Engineer: The target is the flagellar protein FlgN from Leptospira, possibly a single domain of it: MSILPSKHLNSMEDKLASLYQGKLSLLDELISLQKRQLEVLGFGDGEGAAKLESKNSDLVEKMRSLDRKIAQLEESAPQSLNIIRLSDEMFQKLEESRELNSKVGDKMEEILHEYRKELNQVQVKIQLKKFLTHRKQDWKTGTC

The starting nanobody, numbered sequentially along its chain, is: EVQLVESGGGLVQAGGSLRLSCVASGITVDDNDMAWYRQPPGNERDWVATIVDDVIVYADSVKGRFTVSRDNAKNTLYLQMNSLEPEDTATYYCWDMNNNIWGQGTLVTVSS

Here is the predicted structure of the unmutated complex.
């Protein structure tokens, strides 16, 4: 007897919709974490941002697993109105995530630039200290 | 033949918990892409969760309240439902995506 509602017309569509809905759920989590990354980077918290980046990597790996299954189905699945709507929503969220990722990258580069600047100044101070110590030794001994 | 049999549905008060079971034969649940769907009375079916390889994804409406798990010794897929709400009232179906086989469903009724 019928196992499913009368609206079950295409099993390939149902499979693709399931995977698309799963990917949308993962994209929502990723966007949420990326927004949190920008917030903690605004406070200069590089360690907090790095912990969140690890979580982002886990989400991306999960999305890759879904993407492999999606790719297998997309070539043969019909383009229903539901699939088109899900695909459009995925595109919008992918673009939002790309924009957020770019902003995170820019902020990280700013922080790294400041760290390099401080490190260079420490290195200059070390060389100056060595130079002054050598001058004092030369002056005391009177040798050249 | 591939067969899926859901069980564990029933009447429960809001805030309560239920665990649904999907016992499989003819396939191994660990080797197949599986899903949970639900159909509220008089409405279209709603996606609940999908299990692809070791990745489990949930609909936003159930995330944090529902958990999918497997028991390979019993060849069973579970749906643990916590913090149930009247909106969770539906017939819940287990789906073997690889073979396109659905179970008969199990009714969950959540009273306020």
């Amino acid at each position: 007897m019928s196992i499913l509602p009368s609206k079950h017309l295409n099993s390939m569509e149902d499979k693709l919709a399931s995977l698309y809905q799963g990917k949308l759920s993962l994209l929502d989590e990723l966007i949420s974490l990326q927004k949190r990354q920008l917030e903690v980077l605004g406070f200069g918290d590089g360690e907090g941002a790095a912990k969140l980046e690890s979580k982002n990597s886990d989400l991306v790996e999960k999305m890759r697993s879904l993407d492999r299954k999606i790719a297998q189905l997309e070539e043969s699945a019909p383009q229903s109105l539901n699939i088109i709507r899900l695909s459009d929503e995925m595109f919008q969220k992918l673009e939002e995530s790309r924009e957020l990722n770019s902003k995170v990258g820019d902020k990280m580069e700013e922080i790294l630039h400041e760290y390099r600047k401080e490190l260079n100044q420490v290195q200059v101070k070390i060389q100056l200290k060595k130079f002054l110590t050598h001058r004092k030794q030369d002056w005391k001994t009177g040798t050249c | 033949e591939v067969q899926l049999v859901e069980s564990g549905g029933g009447l429960v008060q809001a805030g309560g918990s239920l665990r649904l079971s999907c016992v499989a034969s003819g396939i191994t649940v660990d080797d197949n892409d599986m899903a949970w769907y639900r159909q509220p009375p008089g409405n279209e079916r709603d996606w609940v969760a999908t299990i692809v390889d070791d990745v489990i994804v949930y609909a936003d409406s159930v995330k944090g309240r529902f958990t999918v798990s497997r028991d390979n010794a019993k060849n069973t897929l579970y749906l643990q439902m916590n913090s149930l709400e009247p909106e969770d009232t539906a017939t819940y179906y287990c789906w073997d995506m690889n073979n396109n086989i659905w179970g008969q469903g199990t009714l969950v009724t959540v009273s306020s």

Analyst: Every structure and binding outcome here is a computed prediction, with no measurement behind it.

Engineer: The binder's Asp33, in CDR1, forms a salt bridge with the target's Lys69. Rate D33N as a modification to binding.

Analyst: Harmful, most likely, so the starting design remains the running best. Asn33 only grazes Lys69. The amide is similar in size but neutral, which suggests that the negative charge matters.

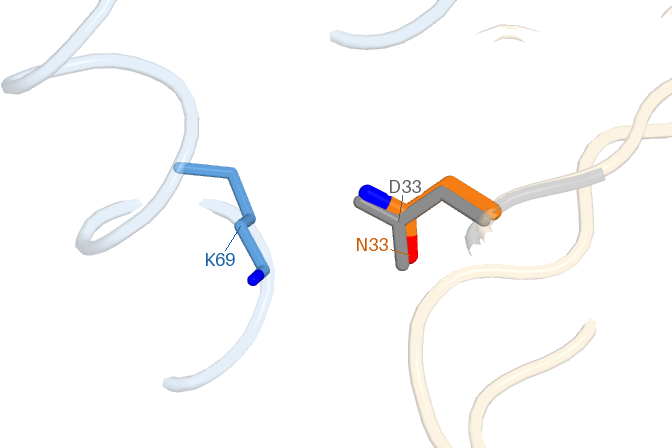
D33N beside the target's Lys69, with the old side chain gray, the new one orange and target residues blue. Only one of the repeated predictions is pictured each time, with dashes for its possible hydrogen bonds; a bond that most other predictions lack is treated as absent in the text.

Engineer: The binder's Tyr58, in CDR2, hydrogen-bonds through its backbone to the target's Ser25. True or false: Y58T strengthens binding.

Analyst: False; predicted binding is essentially unchanged, and Tyr58 stays. Thr58 makes the same backbone bond, which probably explains why the ring is dispensable.

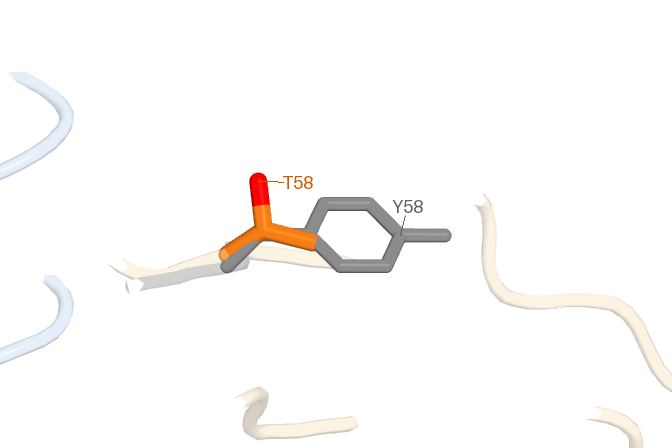
Y58T, with no target residue near enough to draw.

Engineer: Back to the binder's Asp33 and its salt bridge to the target's Lys69. If D33E were the only difference from the running best, would binding remain the same?

Analyst: No, it is predicted to decrease, so Asp33 stays. Glu33 keeps the salt bridge and lies against Lys69, but the binder's Thr50 loses its hydrogen bond to the target's Ser18. Charge alone seems insufficient: the longer side chain may shift the fit.

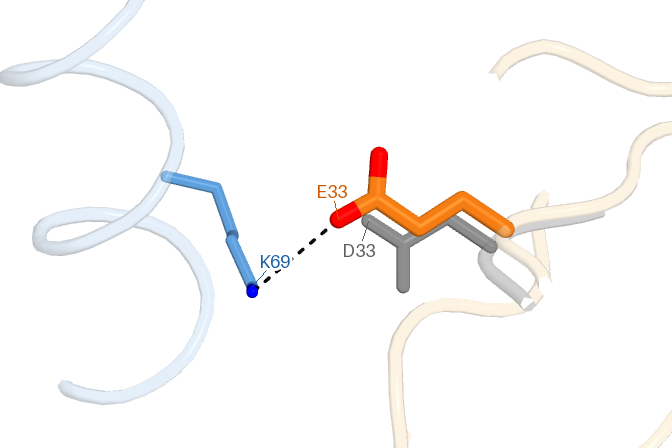
D33E beside the target's Lys69.

Engineer: The binder's Val57, in CDR2, rests against the target's Gly22 and Leu26. Tell me if V57L compromises binding.

Analyst: Yes, predicted binding falls sharply, and the mutation is dropped. Leu57 also reaches the target's Leu66, but the binder's Val52 loses contact with that residue, and the Thr50 bond to the target's Ser18 disappears. The extra bulk probably crowds this patch of helix.

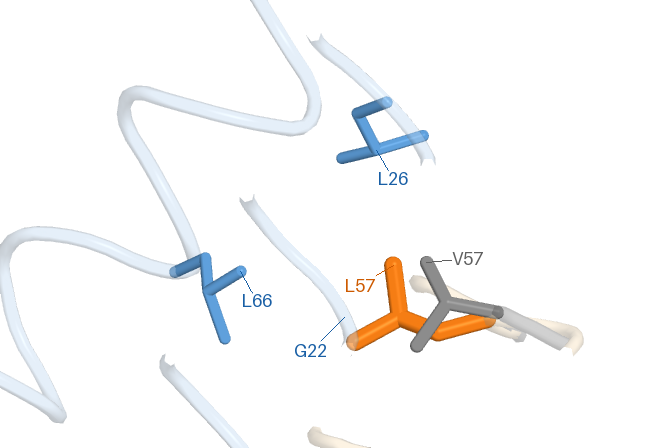
V57L with the target's Gly22, Leu26 and Leu66.

Engineer: The binder's Asn98, in CDR3, only brushes the target's Lys15. Rate N98D.

Analyst: Neutral, most likely, and Asn98 stays. Asp98 remains at the fringe of Lys15 and forms no salt bridge. An opposite charge apparently offers little without the geometry to pair up.

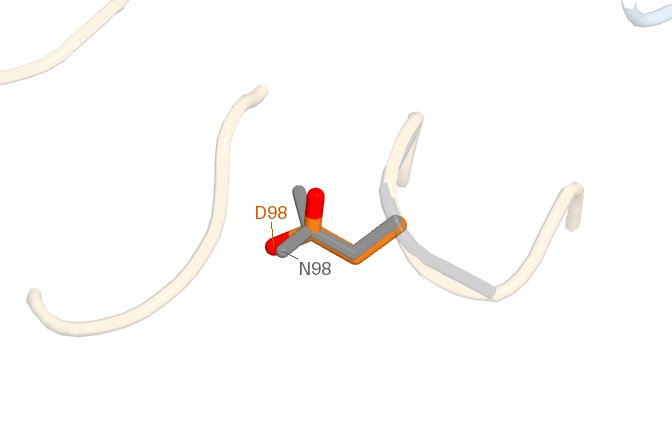
N98D, with no target residue within drawing range.

Engineer: The binder's Asp31, in CDR1, has no consistent contact with the target. True or false: D31L strengthens binding.

Analyst: False; computed binding is about the same, so the starting design is still the running best. Leu31 finds no lasting partner either, presumably because this position lies outside the interface.

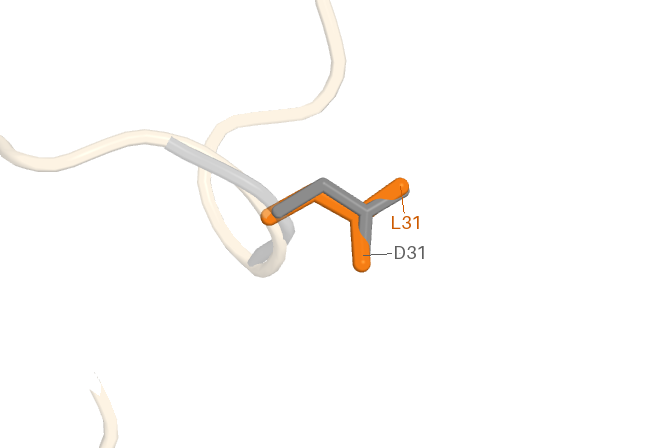
D31L, with no target residue close enough to show.

Engineer: The binder's Thr50, in CDR2, hydrogen-bonds to the target's Ser18. If T50I were the only difference from the running best, would binding remain the same?

Analyst: No, it is predicted to increase, and T50I joins the running best. Ile50 sits against Ser18, while the binder's framework Tyr37 takes over hydrogen bonding to that serine. The binder's Asp60 also gains a bond to the target's Ser25. Isoleucine keeps threonine's branched shape and probably adds nonpolar packing without leaving Ser18 unpaired.

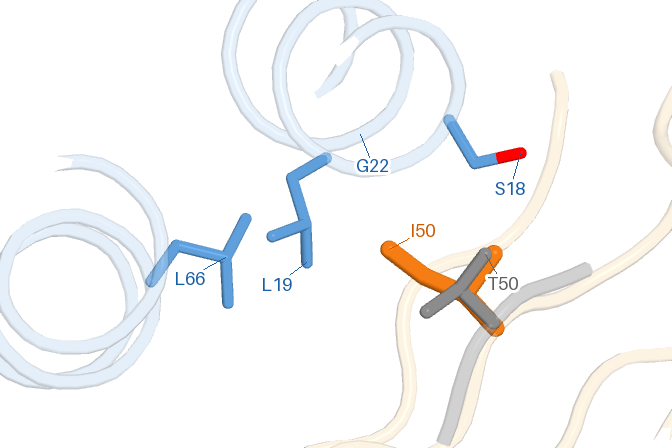
T50I with the target's Ser18, Leu19, Gly22 and Leu66.

Engineer: The binder's Asn100, in CDR3, leans on the target's Ser11. Tell me if N100G compromises binding.

Analyst: No, predicted binding is intact, but with no gain the mutation is left out. Gly100 hardly reaches Ser11, so that contact seems to contribute little.

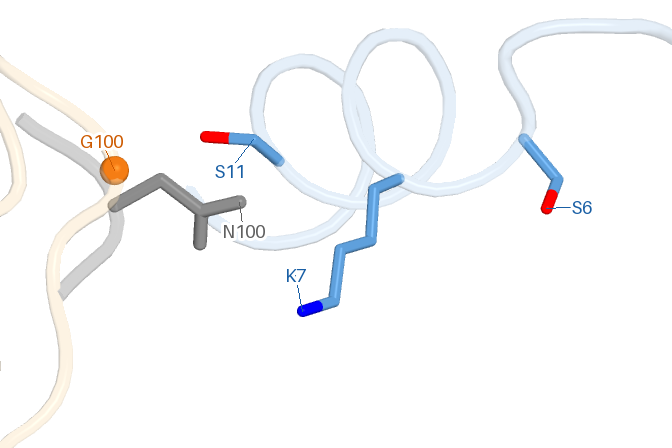
N100G with the target's Ser6, Lys7 and Ser11.

Engineer: In the running best, the binder's Val57 touches the target's Gly22, Leu26 and Leu66. Rate V57S.

Analyst: Beneficial, most likely, and the running best now carries T50I and V57S. Ser57 gives up Leu66 but stays against Gly22 and Leu26, and it hydrogen-bonds to the Gly22 backbone. At the target's Ser25, the binder's Lys63 gains a bond to the backbone while Asp60 loses its bond. Glycine leaves the helix backbone exposed, which plausibly suits a small side chain with a hydroxyl.

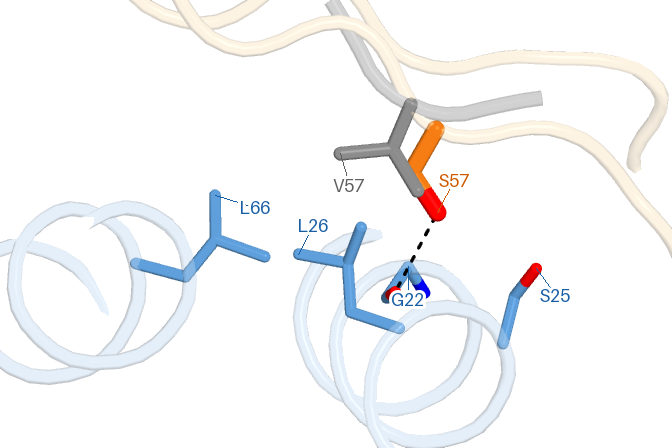
V57S with the target's Gly22, Ser25, Leu26 and Leu66.

Engineer: The binder's Val55, in CDR2, nestles against the target's Lys62 and Leu66. True or false: V55W strengthens binding.

Analyst: False; predicted binding gets much weaker, so Val55 stays. Trp55 keeps those contacts and adds the target's Leu26, but the binder's Ser57 loses touch with that leucine. The binder's Trp47 also comes away from the target's Ser25, and Lys63 loses its bond to the Ser25 backbone. The large ring probably wedges its neighbours out of place.

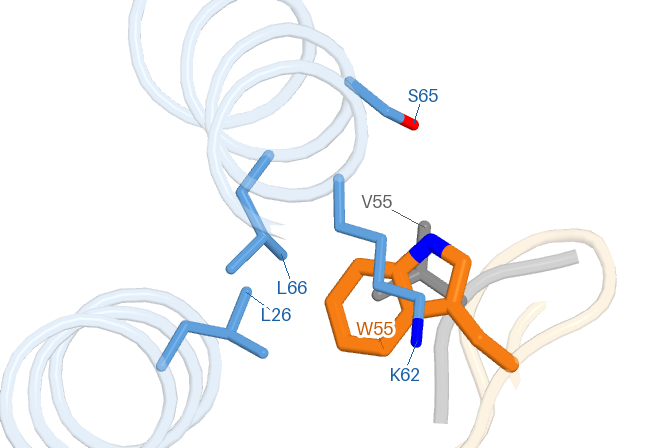
V55W with the target's Leu26, Lys62, Ser65 and Leu66.

Engineer: The binder's Met97, in CDR3, lies along the target's Lys15 and makes a backbone hydrogen bond to it. If M97Y were the only difference from the running best, would binding remain the same?

Analyst: No, it is expected to decrease substantially, and Met97 is kept. Tyr97 retains the Lys15 contacts and adds the target's Leu19. However, the binder's Tyr37, Trp47 and Val55 lose their respective contacts with the target's Ser18, Ser25 and Leu66. A rigid ring may tilt the binder where flexible methionine can adapt.

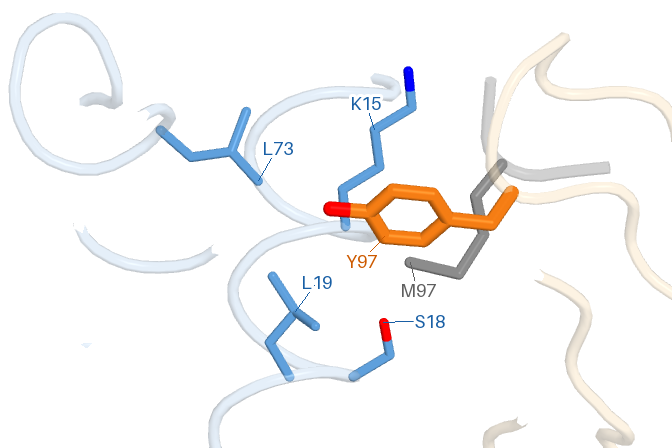
M97Y with the target's Lys15, Ser18, Leu19 and Leu73.

Engineer: The binder's Asp33 still pairs with the target's Lys69. Tell me if D33Y compromises binding.

Analyst: Yes, severely in the prediction, so Asp33 stays. No reliable bound arrangement emerges, leaving no new contacts to interpret. Tyrosine removes the charge and adds bulk, and the asparagine and glutamate results suggest that both are unwelcome.

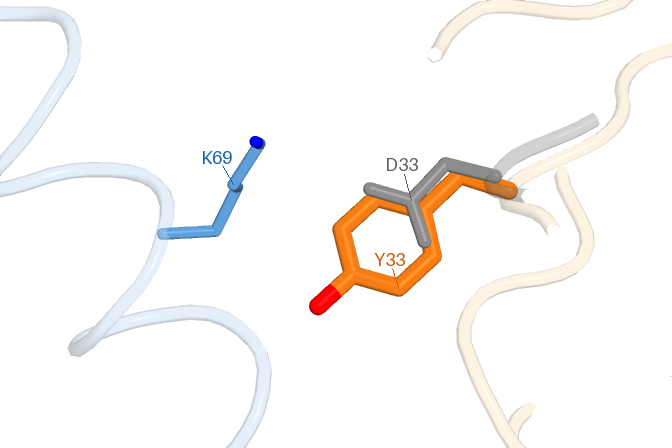
D33Y beside the target's Lys69.

Engineer: The binder's Ser57 bonds to the backbone of the target's Gly22 and fits against Gly22 and Leu26. Rate S57G.

Analyst: Harmful, most likely, and Ser57 is retained. Gly57 only skims the target's Gly22 and Ser25, and the hydrogen bond is gone. The binder's Asp53 also loses a salt bridge to the target's Lys69. Smallness alone is apparently not enough; the hydroxyl and some packing seem to count.

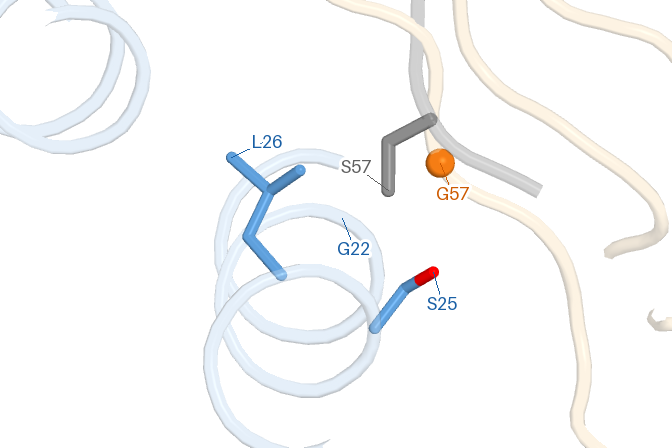
S57G with the target's Gly22, Ser25 and Leu26.

Engineer: The binder's Trp95, in CDR3, covers the target's Asp14 and Lys15. True or false: W95N strengthens binding.

Analyst: False; modelled binding gets weaker, so Trp95 stays. Asn95 keeps no stable contact with the target. It is probably too short to replace the broad ring, which can lie against the nonpolar stem of a lysine.

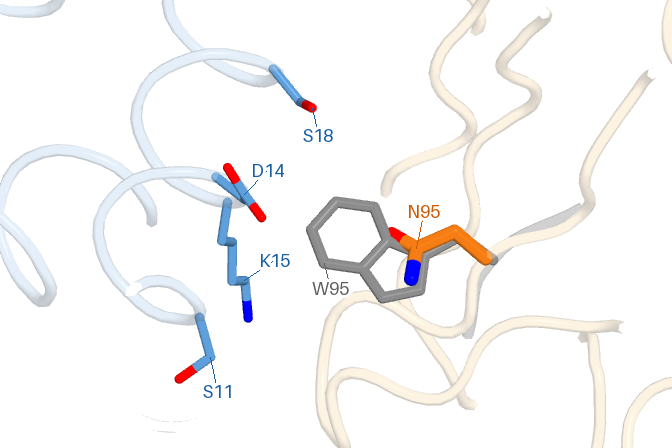
W95N with the target's Ser11, Asp14, Lys15 and Ser18.

Engineer: Take the binder's Ser57 again, bonded to the target's Gly22 backbone and touching Leu26. If S57M were the only difference from the running best, would binding remain the same?

Analyst: No, it is predicted to decrease, and Ser57 stays. Met57 touches the target's Gly22, Leu26 and Leu66 but forms no hydrogen bond. The binder's Ile50 and Val55 lose contact with the target's Leu19 and Leu66, respectively. As with leucine here, a longer side chain seems to reach Leu66 at its neighbours' expense.

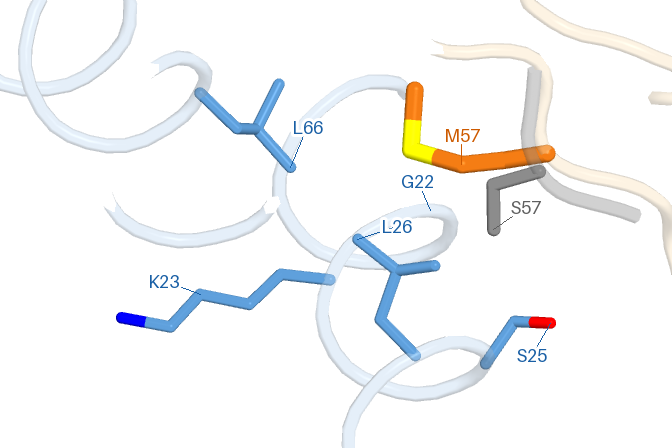
S57M with the target's Gly22, Lys23, Ser25, Leu26 and Leu66.

Engineer: Which design comes out best overall?

Analyst: The one carrying T50I and V57S, which is predicted to bind better than the start and has a confidently modelled interface: EVQLVESGGGLVQAGGSLRLSCVASGITVDDNDMAWYRQPPGNERDWVAIIVDDVISYADSVKGRFTVSRDNAKNTLYLQMNSLEPEDTATYYCWDMNNNIWGQGTLVTVSS

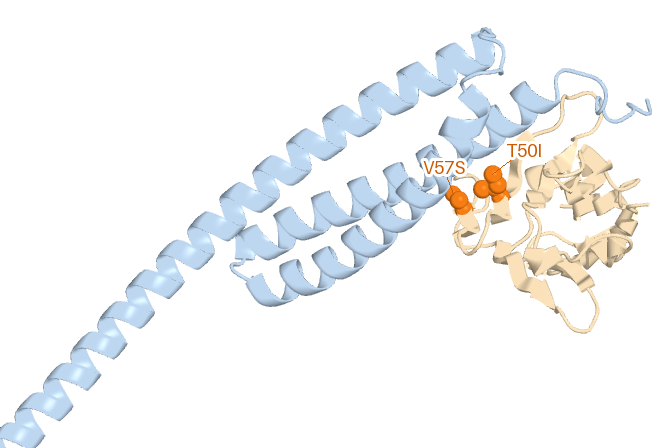
The whole final complex, with the target pale blue, the binder pale orange and the side chains that differ from the start as orange spheres.

Engineer: What does this target want from a binder?

Analyst: The predictions favor a close fit along its helices. At the centre, they favor a branched nonpolar Ile50 against the target's Ser18, Leu19 and Gly22, with the binder's Tyr37 bonding to Ser18. Beside it, a small, polar Ser57 bonds to the target's Gly22 backbone.

The target's Lys69 is best met by a short acid, the binder's Asp33, joined by Asp53. The target's Lys62 and Leu66 suit a compact Val55, while its Lys15 suits a broad Trp95 and a flexible Met97. The binder's framework Trp47 and Lys63 also engage the target around Ser25, though neither is varied here.

The predictions disfavor neutralizing or lengthening the binder's Asp33, shrinking Trp95, putting large rings at 55 or 97, and placing glycine or long nonpolar side chains at 57. The mutations at 31, 58, 98 and 100 make little predicted difference. Above all, avoid bulk that gains a local contact while displacing those around it.